# Editing a nanobody against an ArsC family transcriptional regulator

How does a binder cover greasy side chains that sit right beside charged ones? This site on a bacterial ArsC family transcriptional regulator mixes helical leucines and valine with glutamates, bordered by polar loops. Burying hydrocarbon is generally favorable, but stripping water from a neighboring charge is costly.

The target sequence is: MNIQIIGTKKCKDTQKVERFFKDRSIKYHFADLKERGISVGELNKISSGRDPEDLINKNSVTFKKKNFIYMDYNPLEEILEHPDLLVTPIIRSGNRVIIGFDQKAIKSLIEE

The starting nanobody is: EVQLVESGGGLVQAGGSLRLSCVASGIIIGRANIAWYRQPPGNERDWVATILRRFIGYADSVKGRFTVSRDNAKNTLYLQMNSLEPEDTATYYCWDFNKRIWGQGTLVTVSS

Folding the sequences together gives this model.
């Protein structure tokens, strides 16, 4: 099982997911969004089957600073340019993508 | 009505080239977030390339061989495929992220 967590060290929900896996001795790779952002390929896989706007963290500094609530904008373009816009954590394993600390979905992922 | 229509598929020998077209109606290609996917026989759809307004990304398996481009006057997205290999055999689809719609697909067969 090859698990990736995309998040930031200061994100509380990211910390909860890391704790959940560590407490169960489950190996994972942590991808620090603050250090490297997200690639077009990664974003393409994460957005599959989802509305791109659902990937936007509306509480982020960039979302507020650019006043996106009042404007049309391109979510995928903006996430690539400003990674703090991406909701965190994102948990990936194979083709499965879980957004946030969804304990039910995360348990289902590791029980396969 | 929103439509994506792929064409340009066919039979080609290994080492050859093809150019696929994705003609859009009801979508302005120059503003769209569009991807090419492919579905090898008996397999799931795999990401090939994505073109956004300011970003282009390619799957590692096609980098350096495939090029995506737009013709805004014809409202058409192209996929230029060079140095084709038998592993590139698939039905190729274009996908619009915002409208969440697929084209009907065009079959590419690469013989050894």
């Amino acid at each position: 099982m090859n698990i990736q967590i995309i998040g930031t060290k200061k994100c509380k929900d990211t910390q909860k997911v890391e704790r959940f896996f560590k407490d169960r001795s489950i190996k994972y790779h942590f991808a620090d969004l603050k250090e490297r952002g997200i690639s077009v390929g990664e974003l393409n896989k994460i957005s599959s089957g989802r509305d791109p706007e659902d990937l936007i963290n509306k509480n982020s500094v960039t979302f507020k600073k650019k006043n996106f609530i009042y404007m049309d904008y391109n979510p995928l373009e903006e996430i690539l340019e400003h990674p703090d816009l991406l909701v965190t954590p994102i948990i990936r394993s194979g083709n499965r993508v879980i957004i946030g600390f969804d304990q039910k979905a995360i348990k289902s992922l590791i029980e396969e | 009505e929103v439509q994506l229509v792929e064409s340009g598929g066919g039979l080609v020998q290994a080492g050859g080239s093809l150019r696929l077209s994705c003609v859009a109606s009801g979508i302005i290609i120059g503003r769209a977030n569009i991807a090419w996917y492919r579905q090898p026989p008996g397999n799931e759809r795999d990401w090939v390339a994505t073109i956004l307004r300011r970003f282009i990304g390619y799957a590692d398996s096609v980098k350096g061989r495939f090029t995506v481009s737009r013709d805004n006057a014809k409202n058409t997205l192209y996929l230029q495929m060079n140095s084709l290999e038998p592993e590139d055999t698939a039905t190729y689809y274009c996908w619009d992220f915002n409208k969440r719609i697929w084209g009907q697909g065009t079959l590419v067969t690469v013989s050894s």

All structures and outcomes here are computational predictions, untested by experiment. Residues are numbered sequentially along each chain, not by an antibody scheme. Every edit is to the nanobody, and each candidate is compared with the parent, the best design so far.

## Arg54 to Lys and Gly57 to Ser

Can CDR2 take two modest edits together? Predicted affinity decreases. Arg54 forms salt bridges with the target's Glu77, Glu78 and Glu81, while Gly57 grazes its Val40. Lysine may span those acids less well, but the candidate has no reliable pose, and either edit could be responsible.

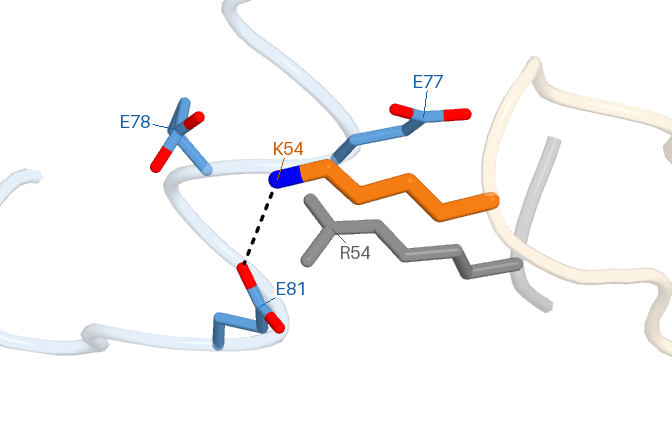
Arg54 to Lys beside target Glu77, Glu78 and Glu81, with the old side chain gray, the new one orange and target residues blue. These views use one predicted model apiece and draw its polar contacts as dashes; the description keeps to bonds found in a majority of the models.

## Leu52 to Asp and Phe97 to Trp

What about an acid in CDR2 and a larger ring in CDR3? The pair scores below the parent. Leu52 rests against target Leu76 and Glu77, and Phe97 against target Asn44 and Leu76. The new arrangement is uncertain, leaving both charge repulsion and crowding plausible.

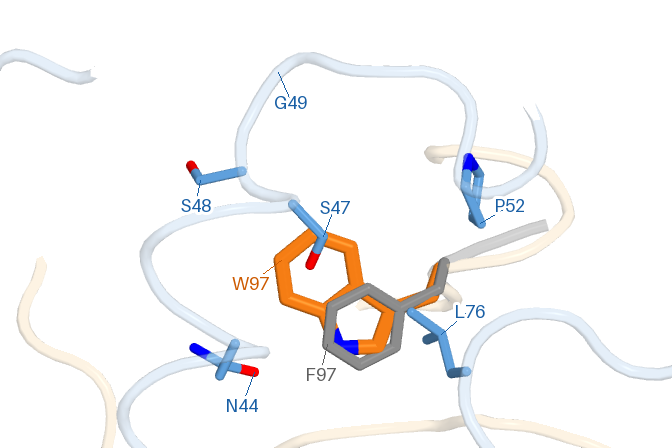
Phe97 to Trp, overlaid on the parent's pose near target Asn44, Ser47 and Leu76.

## Arg100 to Lys

Are two positive residues interchangeable in CDR3? Here predicted affinity decreases. Arg100 lies against target Arg50 and hydrogen bonds to the target backbone at Gly49 and Arg50. Lysine cannot be placed confidently, but its amine may not reproduce the bonding of arginine's flat guanidinium group.

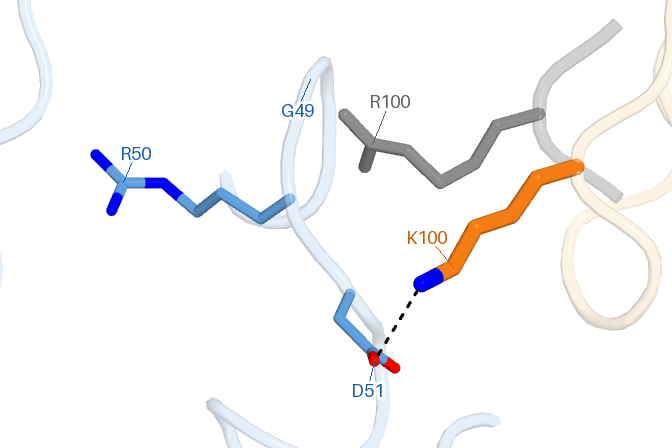
Arg100 to Lys beside target Gly49, Arg50 and Asp51.

## Leu52 to Val and Arg54 to His

Do shorter side chains suit CDR2? This candidate scores below the parent, without a dependable pose. Valine may fall short of target Leu76, and mostly neutral histidine is a poor substitute in arginine's salt bridges. The effects cannot be separated.

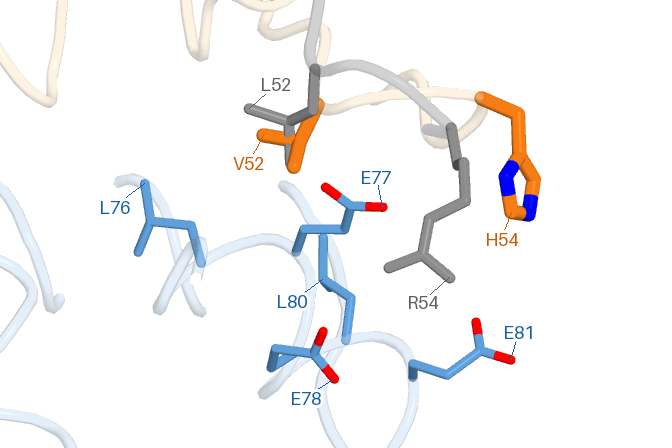
Leu52 to Val and Arg54 to His near target Leu76, Glu77, Glu78 and Glu81.

## Ile56 to Asn and Arg100 to Tyr

How does an amide in CDR2 fare alongside an aromatic in CDR3? Predicted affinity decreases. Ile56 only brushes target Val40, so losing Arg100's bonds to the target backbone seems the likelier cause, though no trustworthy structure confirms it.

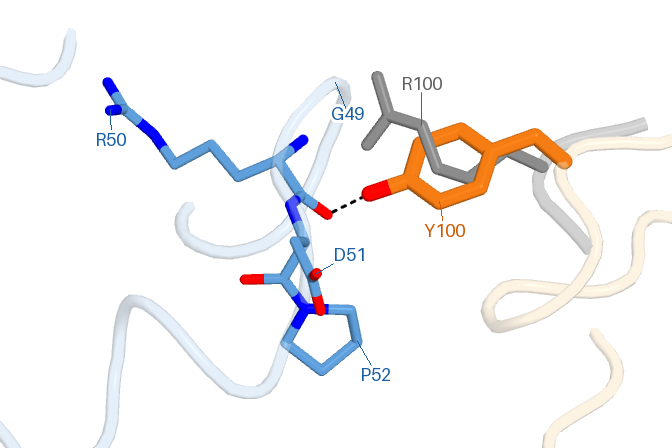
Arg100 to Tyr beside target Gly49 through Pro52.

## Gly57 to Tyr

Can a ring replace this CDR2 glycine? The edit scores below the parent. Gly57 hardly meets target Val40, and tyrosine's placement is unresolved. The position may lack room, or may depend on glycine's backbone freedom.

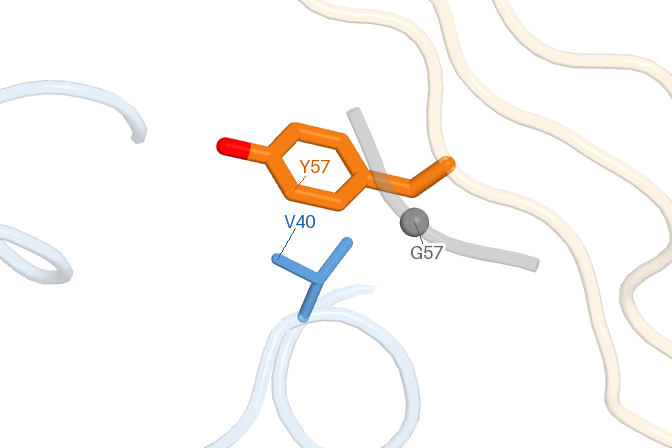
Gly57 to Tyr near target Val40.

## Phe97 to Ile

Does position 97 need an aromatic ring? Predicted affinity is about unchanged, so the parent stays. Isoleucine keeps contact with target Leu76 but gives up target Asn44. Elsewhere, gains and losses may cancel: the binder's Phe55 reaches target Glu81, for example, while its Asn33 leaves target Leu76.

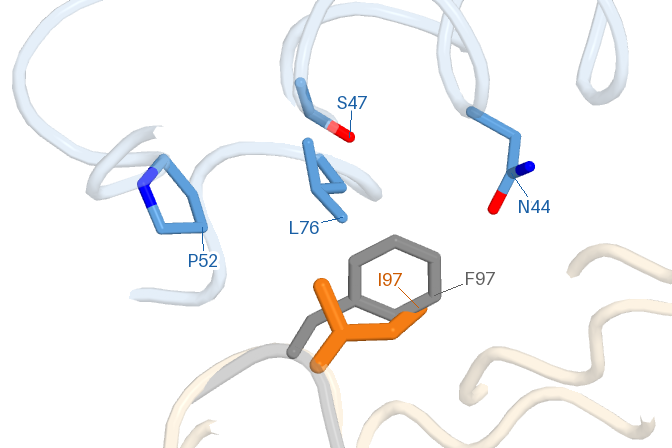
Phe97 to Ile among target Asn44, Ser47, Pro52 and Leu76.

## Leu52 to Ala

Is a methyl group enough at position 52? Predicted affinity decreases. No clear pose emerges, but this lone edit suggests that leucine's reach toward target Leu76 and Glu77 matters.

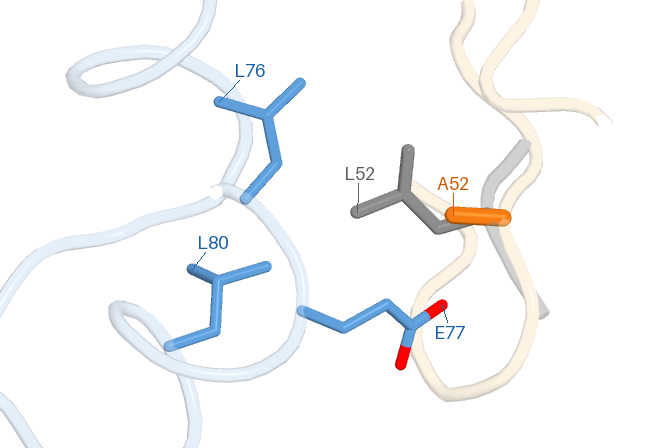
Leu52 to Ala, overlaid on the parent's pose near target Leu76, Glu77 and Leu80.

## Phe55 to Ser

What if a CDR2 ring becomes small and polar? The candidate scores below the parent. Phe55 covers target Glu77 and Leu80, a surface that serine is probably too small to shield, although its own contacts are uncertain.

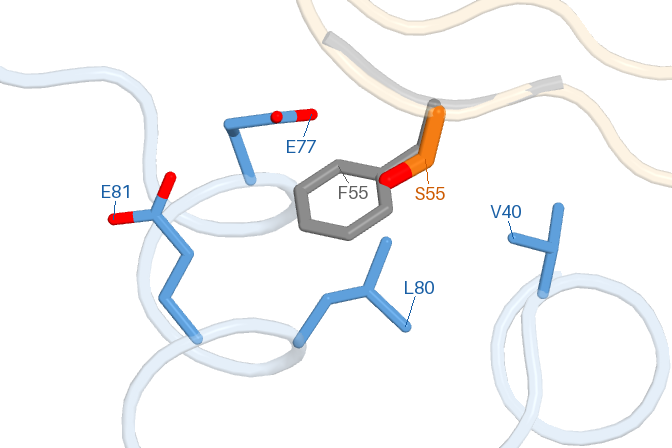
Phe55 to Ser near target Val40, Glu77, Leu80 and Glu81.

## Leu52 to Lys

Would a positive charge suit position 52? Predicted affinity decreases sharply, and no convincing pose remains. Although leucine touches the target's acidic Glu77, it also meets its Leu76. Burying a charged amine against that hydrocarbon may cost more than a salt bridge could repay.

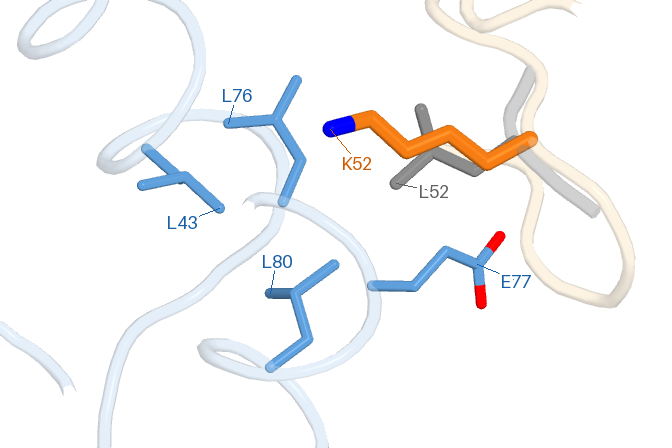
Leu52 to Lys, overlaid on the parent's pose among target Leu43, Leu76, Glu77 and Leu80.

## Asn33 to Asp

What happens when a CDR1 amide becomes an acid? Predicted affinity increases, and Asp33 is carried forward. It keeps the hydrogen bond to target Asn74, loses packing against target Leu76 and sits near the like charge of target Glu77. A carboxylate may accept a stronger hydrogen bond, but the contacts alone do not explain the gain.

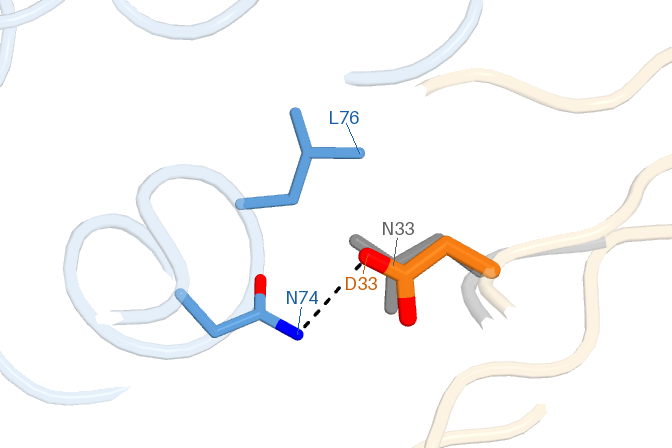
Asn33 to Asp beside target Asn74 and Leu76.

## Gly57 to Glu

Does position 57 accept an acid? This candidate scores far below its new parent and cannot be positioned reliably. Glycine's only partner, faintly, is the target's nonpolar Val40. As with tyrosine, bulk or backbone strain may hurt, perhaps compounded here by charge.

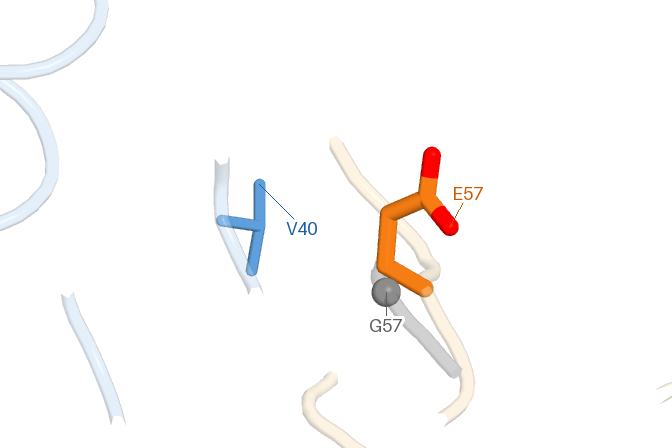
Gly57 to Glu near target Val40.

## Arg100 to Lys with Asp33 in place

How does lysine fare in this parent? Predicted affinity decreases steeply. Arg100 here bonds to the backbone of target Gly49 and leans on target Arg50. The candidate's pose is unresolved, but losing that backbone bond is again a plausible cost.

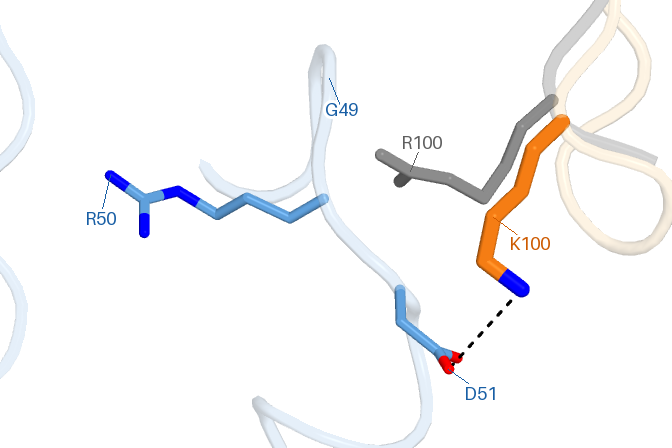
Arg100 to Lys near target Gly49, Arg50 and Asp51.

## Leu52 to Ile and Arg53 to Val

What do two branched hydrocarbons do in CDR2? Together they score above the parent, and both are kept. Ile52 retains target Leu76 and Glu77 and adds target Leu80. Val53 rests against target Glu77, where Arg53 makes a backbone hydrogen bond.

The binder's Asp33 also no longer sits close to that glutamate, while framework Trp47 loses target Val40 and framework Glu44 loses its bond to target Asn95. Better helix coverage and less repulsion could explain the gain, but neither edit can be credited alone.

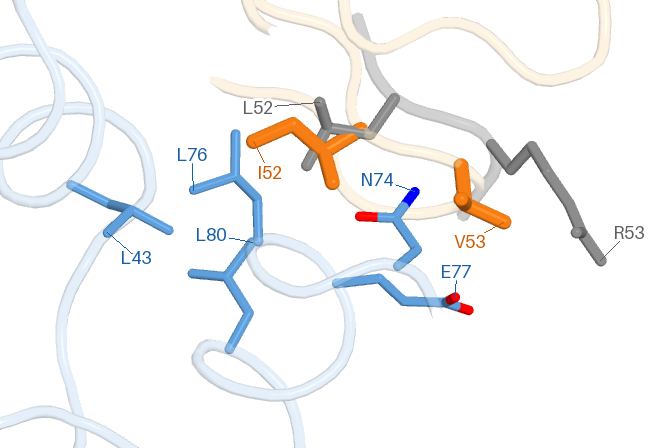
Leu52 to Ile and Arg53 to Val near target Leu76, Glu77 and Leu80.

## Arg100 to Lys with Ile52 and Val53 in place

Does the altered CDR2 change the answer for lysine? This time predicted affinity holds about level, and arginine stays. In this parent Arg100 simply lies against target Arg50, whereas lysine contacts target Asp51 and forms a salt bridge with it. With no backbone bond to lose, the trade appears even.

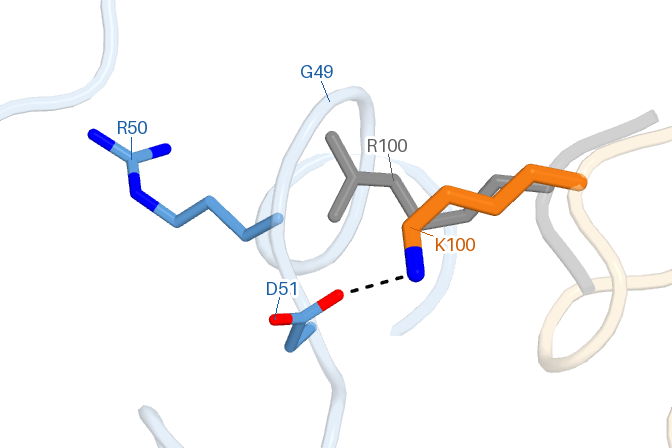
Arg100 to Lys alongside target Gly49, Arg50 and Asp51.

## Phe97 to Asn

Can position 97 turn polar? The edit scores below the parent. Phenylalanine's packing against target Asn44, Ser47 and Leu76 gives way to a hydrogen bond with that serine, and the binder's Trp47 loses its bond to target Asn44. The new bond probably cannot make up for the lost nonpolar contact.

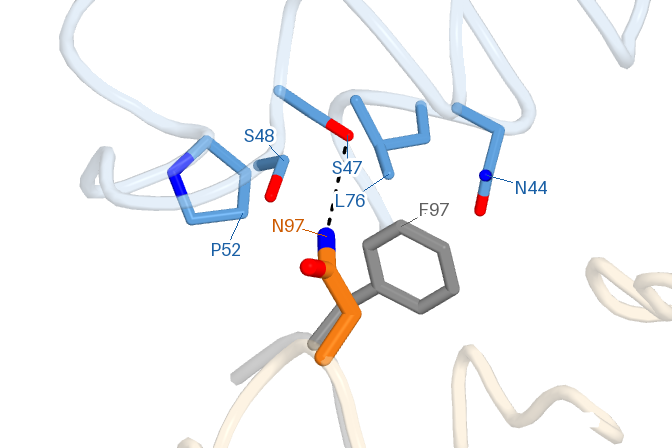
Phe97 to Asn among target Asn44, Ser47 and Leu76.

## Asn98 to Leu

What does hydrocarbon do one step along CDR3? The candidate roughly ties with the parent and is not kept. Asn98 only skims target Pro52, and leucine finds no consistent partner, suggesting a peripheral position. The binder's Arg100 regains its bond to target Gly49 without evident net benefit.

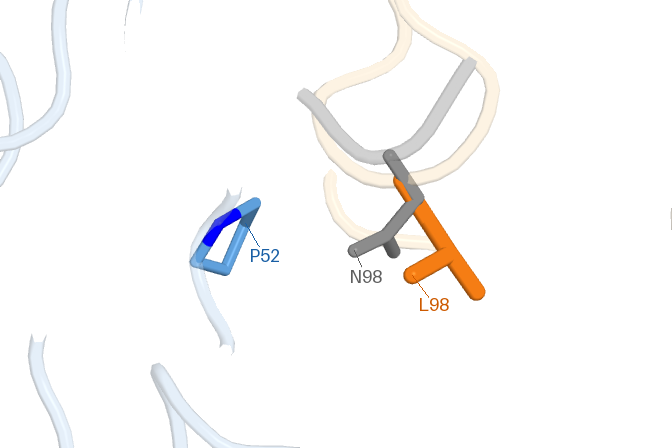
Asn98 to Leu near target Pro52.

## Phe97 to Leu

How does leucine compare with the ring? Predicted affinity increases, and Leu97 joins the parent. It keeps target Leu76 while releasing target Asn44 and Ser47, and the binder's Trp47 loses its bond to target Asn44. Asparagine sheds that bond too, so the nonpolar contact may be what separates them. The contacts do not reveal why leucine beats phenylalanine when isoleucine, in an earlier parent, only matches it.

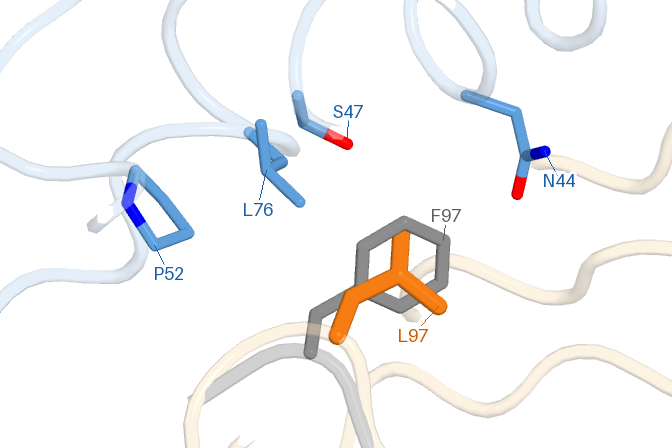
Phe97 to Leu among target Asn44, Ser47, Pro52 and Leu76.

## Val53 to Pro and Leu97 to Phe

What if the ring returns alongside a CDR2 proline? The pair scores far below the parent. Phe97 recovers its former contacts and Pro53 still meets target Glu77, but the binder's Ile52 loses target Leu76 and Leu80. Undoing the leucine edit probably costs something, and proline's rigid backbone may also pull CDR2 out of place.

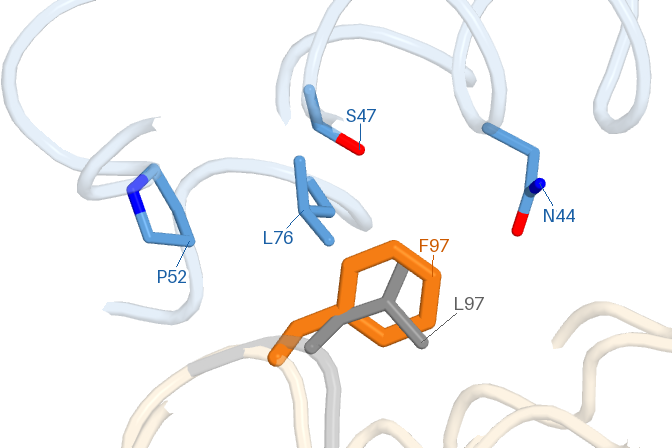
Leu97 to Phe among target Asn44, Ser47, Pro52 and Leu76.

## What this target wants from a binder

The best design combines Asn33 to Asp, Leu52 to Ile, Arg53 to Val and Phe97 to Leu, and its predicted affinity is far above the starting nanobody's.

Its sequence is: EVQLVESGGGLVQAGGSLRLSCVASGIIIGRADIAWYRQPPGNERDWVATIIVRFIGYADSVKGRFTVSRDNAKNTLYLQMNSLEPEDTATYYCWDLNKRIWGQGTLVTVSS

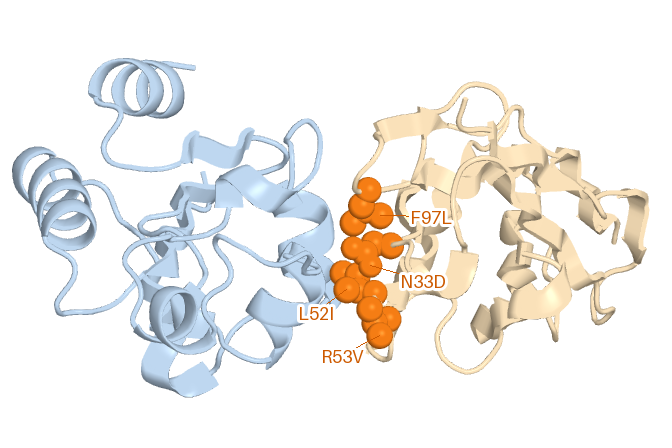
The final complex, with the target pale blue, the binder pale orange and the changed side chains as orange spheres.

The predictions favor nonpolar cover for target Leu76 and Leu80, supplied by the binder's Ile52, Phe55 and Leu97, with Val53 alongside on target Glu77. Polar partners surround this core. The binder's Asp33 bonds to target Asn74, its Arg54 pairs with target Glu81, and its Tyr37 and Thr50 bond to target Asn44, against which framework Trp47 rests. At binder position 100, beside target Arg50, arginine is the safer choice, since lysine matches it in only one parent.

The predictions argue against lysine or alanine at binder position 52, small polar residues at 55 and 97, and large side chains in place of Gly57. They favor well-fitted hydrocarbon in the middle of the site, with charges and hydrogen bonds arranged around it.